Researcher: An arginine in a loop, next to a helical patch of hydrophobic side chains, marks this site on the bacterial UPF0235 protein H6Q46_301. The binder is a nanobody.

Target: MNQKKNLQANLEAPKTITLEIRAHESGVTFPVIVQPRSKKNGVVGFSEGALKVKVTAPPVEGAANEALIELLSQTLRIRKSNIEILKMKTSRRKLIHCKGISVNEMKSFIKIIEP

Starting binder: EVQLLESGGGLVQAGDSLRLSCAASGRTSRIGGMGWFRQAPGKEREFVAAINFVDGDTYYADSVKGRFTISRDNAKNTVYLQMNSLKPEDTAIYYCAALRFLVEGLYTPARGYQYWGQGTQVTVSS

Co-folded model of the target and the binder:
């Protein structure tokens, strides 16, 4: 049931935000969606303003979180000690804080994945 | 913040070998990989070879497999391209490039590379 959009909705079509990056302290925050029980760890792309990643770990909180931190550390080339999970909004959606990487660096990361 | 300097280019005969070097300097601790691209006159820049600094995996364009070898000095921020059995079609400017981010599938396209050298000319005469 699509309310066949009205003219106002069409004129104000929302802009899609690829990744919700915010500066925070000496780094950035951004949301991540984690897909557990995958065949391989990796970056999948973006979904709903979040970085979507897949991990081989089962959906047990500690294992999935450890795999996420390891994947981000390798992908972004920053130390694990500079990565923390600030908030676990759902079992799969988490807010990540990375120290030592700038908003501009994260924008460059977005562009290589979604040109 | 990262500078790349290629060396080793030159003029050689078909069948000869050359070894290119690329030295990285600056904020090199965050380089995740390095590679080589080449551009012949009037053509688009094309992928040649790359190496992932974390696992050591290497990648090659089909046109150079078996003839070219990319390697890295593990103690240094330097990569090499050994080019054997050179052909006139290998004539190009060879560019060194470095990856800031490690994402599977992005080691061969140029868009995966954030840092580029100025290039070194390789000319192969028949």

How do they meet?

Modeller: All structures and binding changes here are computed, not measured. Numbering is sequential along each chain, with no antibody scheme. The target's loop arginine is R77. Binder R30 in CDR1 and R100 in CDR3 form salt bridges with target E105, while binder F101 rests against target L76, S108, F109 and I112.

Researcher: How would G32Q change the binder's engagement with the target?

Modeller: It greatly weakens predicted engagement. In CDR1, G32 only grazes target R77, and with glutamine there is no reliable pose. The loop may need glycine's small size or flexibility.

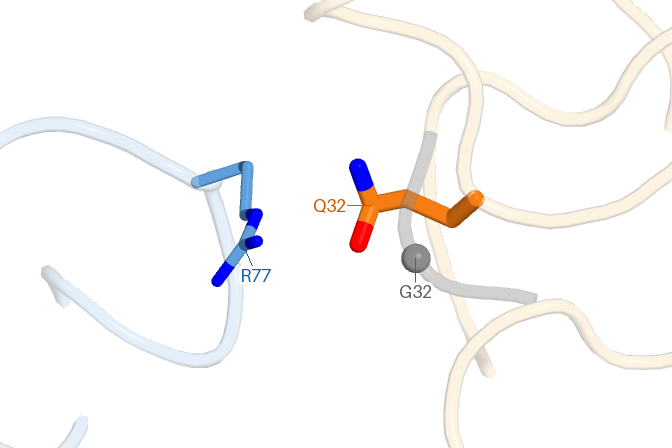
G32Q is shown near target R77, with the old side chain gray, the new one orange and the target blue. These views use one predicted model apiece and draw its polar contacts as dashes; the description keeps to bonds found in a majority of the models.

Researcher: Rate S29I+R100N+L106F as a modification to binding.

Modeller: Very harmful, the prediction says, and the variant cannot be placed with confidence. Before, CDR1's S29 brushes target R77, R100 pairs with target E105 and hydrogen-bonds to the L76 backbone, and CDR3's L106 leans on target I112 and I113. Asparagine lacks arginine's reach and charge, but any of these edits could contribute.

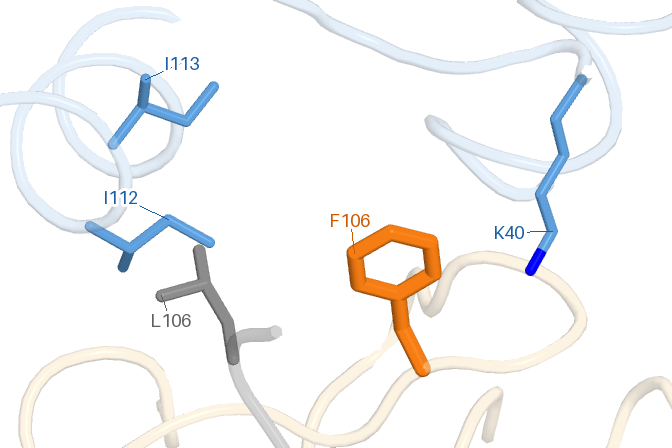
L106F appears with target K40, I112 and I113, the variant overlaid on the earlier pose.

Researcher: After R30F+V54M+F101L, how well does this binder bind?

Modeller: Far less well, by prediction, with no settled pose. Phenylalanine cannot reproduce R30's salt bridge to target E105 or its hydrogen bond to the G100 backbone. Leucine offers the hydrophobic patch less surface than F101, while V54 in CDR2 only skims target R77 beforehand. The effects cannot be separated.

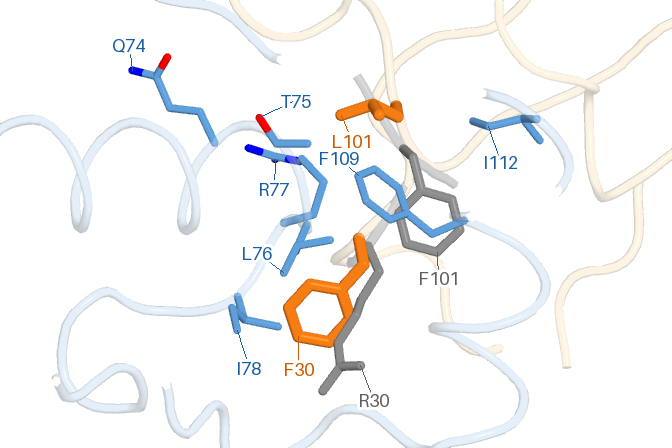
F101L and R30F are overlaid on the earlier pose, near target L76, R77, F109 and I112.

Researcher: Is R30P+R100M+E104N tolerated without loss of affinity?

Modeller: No, predicted affinity is lost. The arginines' bridges to target E105 and their hydrogen bonds disappear, leaving P30 and M100 just grazing target R77. In CDR3, N104 gives up E104's salt bridge to target K40 and finds no lasting partner. Lost charge pairing is a plausible cause.

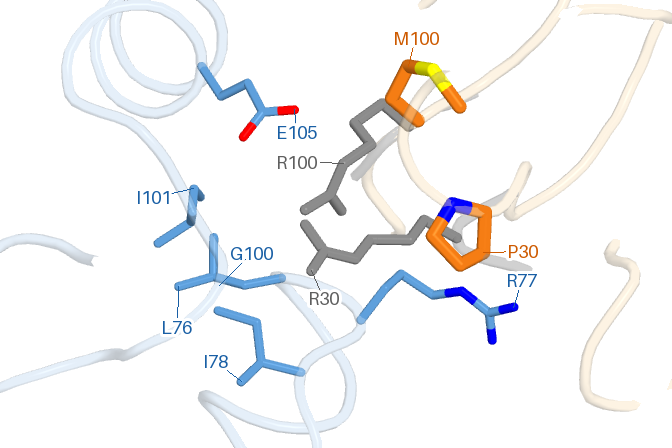
R100M and R30P are shown with target L76, R77, G100 and E105.

Researcher: Classify I31L as affinity-enhancing, affinity-reducing or neutral.

Modeller: Affinity-enhancing in the prediction, so it replaces the starting design as the incumbent. In CDR1, I31 hardly reaches target R77, whereas L31 hydrogen-bonds to it through its own backbone. Moving the side chain's branch away from the main chain may let the loop settle more favorably.

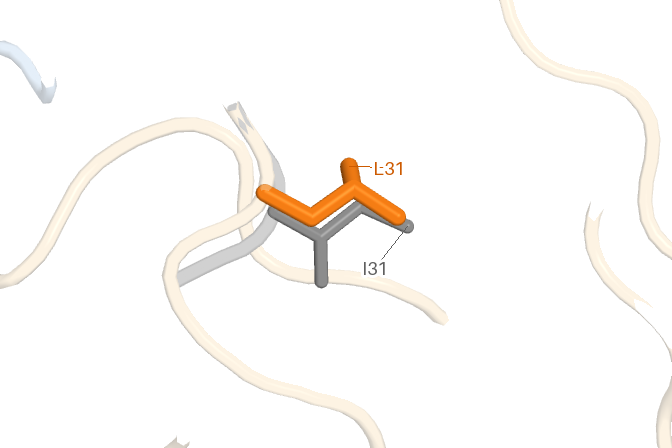
I31L is shown with no target residue close enough to draw.

Researcher: Relative to the incumbent, is L31I+A110L+R111K a tighter or looser binder?

Modeller: Much looser as modelled, with no trustworthy pose. It undoes the previous edit, enlarges CDR3's A110, which has no steady partner, and replaces R111, which hydrogen-bonds to the target's I112 backbone and lies against P115. The starting design has a pose with I31, so the CDR3 edits probably contribute.

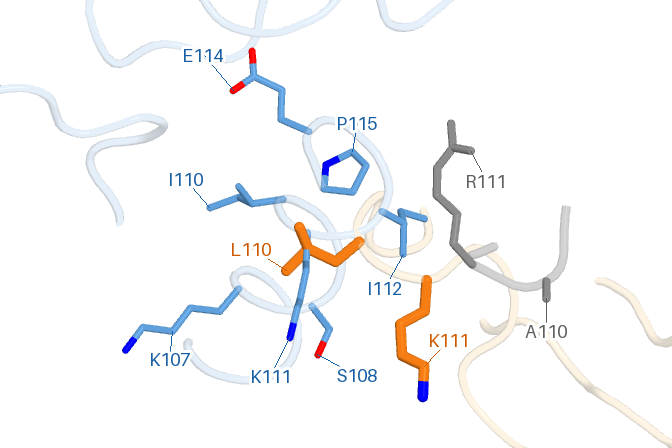
R111K and A110L are overlaid on the earlier pose, near target K111, I112 and P115.

Researcher: How would S29V+G32L+R100Y change engagement?

Modeller: It sharply weakens modelled engagement, and no dependable pose emerges. S29 and G32 have only glancing contact with target R77, but R100 bridges to target E105, which neutral tyrosine cannot do. Losing either that charge or the glycine could matter.

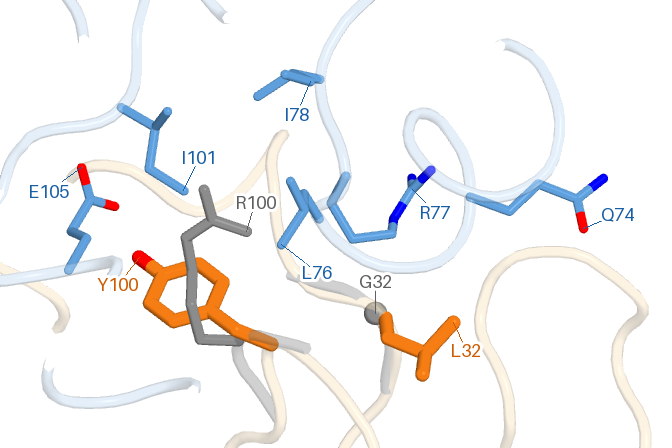
R100Y and G32L are overlaid on the earlier pose, near target L76, R77 and E105.

Researcher: How does V103L rate as a modification?

Modeller: Harmful, most likely, going by the prediction. In CDR3, V103 rests on target I113. Leucine also reaches target V43, T75, F109 and I112, and binder Q114 gains packing against I112. These contacts do not explain the loss, and touching more of the target is no guarantee of improvement.

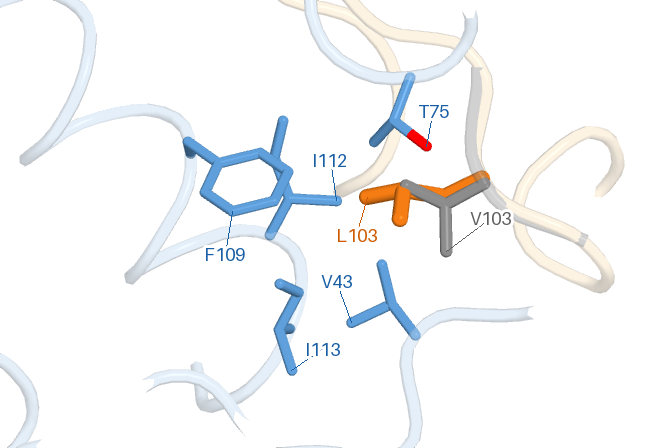
V103L is shown with target V43, T75, F109, I112 and I113.

Researcher: After L31F+G32Y+L102I, how well does it bind?

Modeller: It is expected to bind far less well, and its placement is uncertain. In the incumbent, L31 hydrogen-bonds to target R77, G32 lies nearby, and CDR3's L102 presses against R77 while pairing backbone to backbone with target T75. Aromatic rings might crowd CDR1, or isoleucine might disturb that pairing.

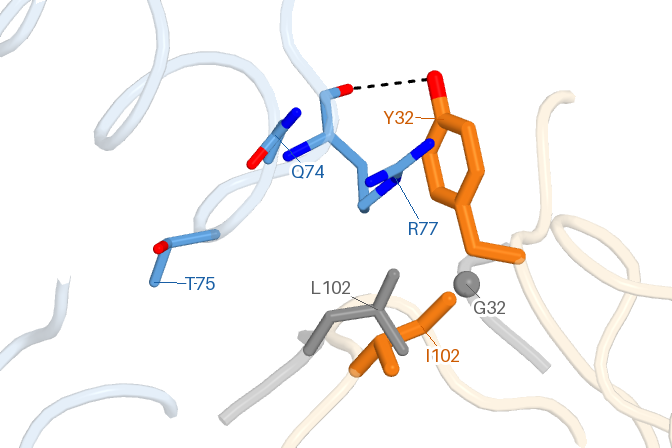
G32Y and L102I are shown with target Q74, T75 and R77.

Researcher: Is G32R+E104Y+L106E tolerated without loss of affinity?

Modeller: No, computed affinity falls steeply, with no convincing pose. G32R puts a positive charge near target R77, E104Y removes the partner of target K40, and L106E puts a carboxylate where leucine covers target I112. Each looks chemically unfavorable, though this round isolates none.

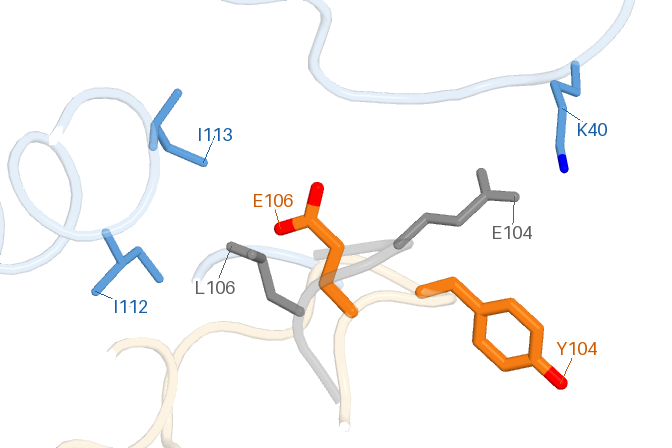
E104Y and L106E are overlaid on the earlier pose, near target K40, I112 and I113.

Researcher: Is R100W+L106M+R111I affinity-enhancing, affinity-reducing or neutral?

Modeller: Strongly affinity-reducing, as predicted. W100 keeps the hydrogen bond to the target's L76 backbone and lies against R77 and E105, but the salt bridge is gone. M106 still covers target I112. I111 loses the bond to the I112 backbone and the contact with target P115, merely brushing target K111 and I112. Binder R30 gains a backbone hydrogen bond to target R77, and F101 reaches target I101, apparently too little to compensate.

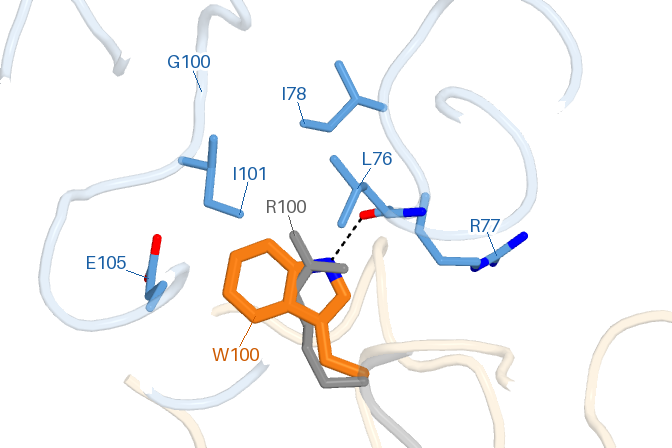
R100W is shown with target L76, R77, I101 and E105.

Researcher: Is R30E tighter or looser than the incumbent?

Modeller: Far looser, by prediction. R30's links to target E105 and the G100 backbone vanish, and E30 only skims target R77. The pose shifts, and binder R111 loses contact with target P115. This lone edit suggests that the charge matters, since glutamate would repel E105.

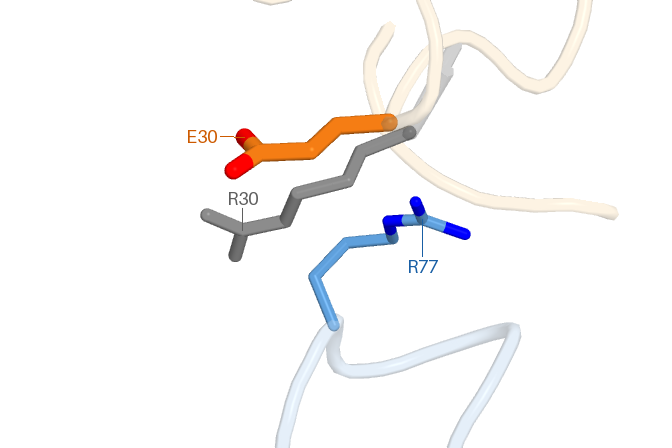
R30E appears near target R77, with the old binder overlaid on the new pose.

Researcher: How would P109V change engagement?

Modeller: It strengthens predicted engagement and joins I31L in the incumbent. Neither proline nor valine at this CDR3 position makes lasting contact with the target, so contacts offer no explanation. Releasing proline's backbone constraint might help the loop.

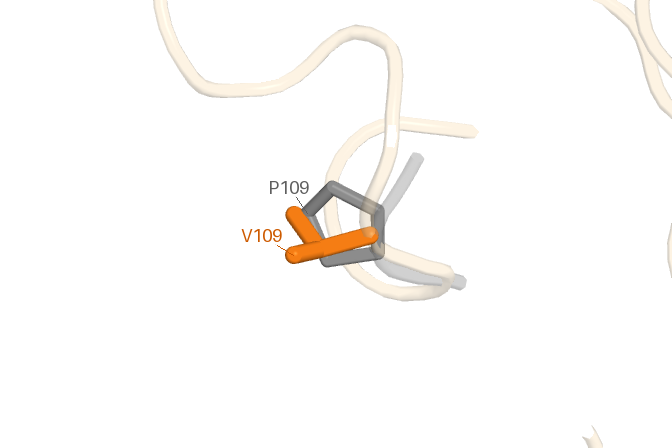
P109V is shown with no target residue near enough to include.

Researcher: Rate D55S+G112A+Q114L as a modification.

Modeller: Beneficial, most likely, according to the prediction, and all three edits carry forward. CDR2 position 55 has no steady contact either way, and CDR3 position 112 still just grazes target I112. L114 settles against I112, which Q114 only brushes, and F101 extends to target I101 and E105. Leucine plausibly suits that hydrophobic neighbor, but the credit belongs to the set.

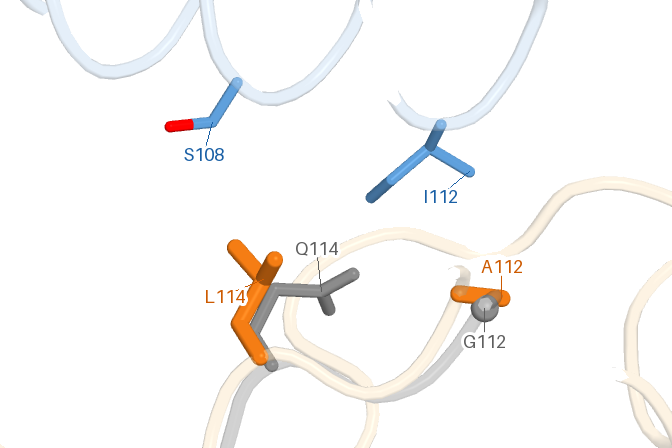
Q114L and G112A are shown with target S108 and I112.

Researcher: After R111F, how well does it bind?

Modeller: Probably less well, as modelled. F111 lies against target I112 and P115 but cannot donate arginine's hydrogen bond to the I112 backbone, and binder F101 loses touch with target I101. Packing seems an inadequate substitute for that bond.

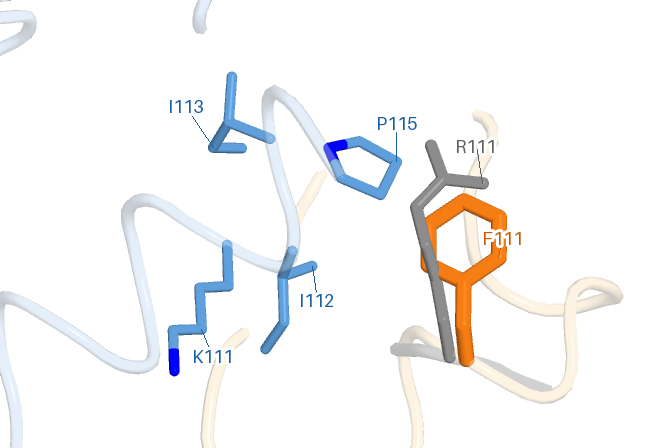
R111F is shown with target K111, I112, I113 and P115.

Researcher: Which design is best overall?

Modeller: The one carrying I31L+D55S+P109V+G112A+Q114L. It is predicted to bind far better than the start, with a confidently modelled interface.

Final binder: EVQLLESGGGLVQAGDSLRLSCAASGRTSRLGGMGWFRQAPGKEREFVAAINFVSGDTYYADSVKGRFTISRDNAKNTVYLQMNSLKPEDTAIYYCAALRFLVEGLYTVARAYLYWGQGTQVTVSS

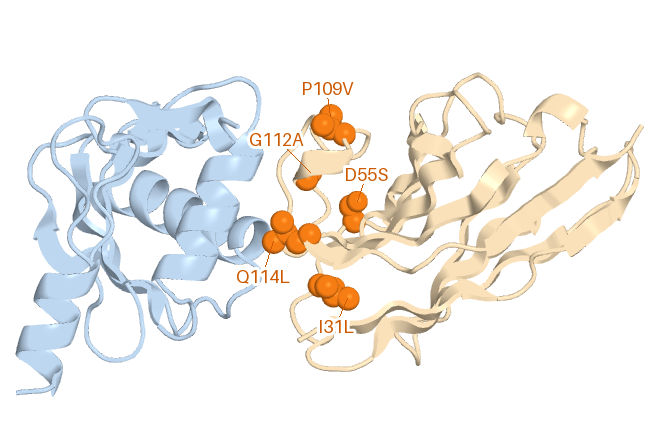
The final complex shows the target in pale blue, the binder in pale orange and the side chains changed from the start as orange spheres.

Researcher: What does this target want from a binder?

Modeller: The predictions favor hydrophobic packing flanked by matched charges. Binder F101, V103, L106 and L114 cover the target's helical patch around F109, I112 and I113. Arginines at binder 30 and 100 pair with target E105, glutamate at 104 meets target K40, and arginine at 111 bonds to the target's I112 backbone. Binder L31 and L102 supply backbone hydrogen bonds to target R77 and T75, with binder V54 and L102 resting against R77.

They also favor leucine over isoleucine at binder 31, valine over proline at 109, and valine over leucine at 103. They disfavor large side chains in place of binder G32, a negative charge at 30, and trading the interface arginines' polar bonds for hydrophobic bulk.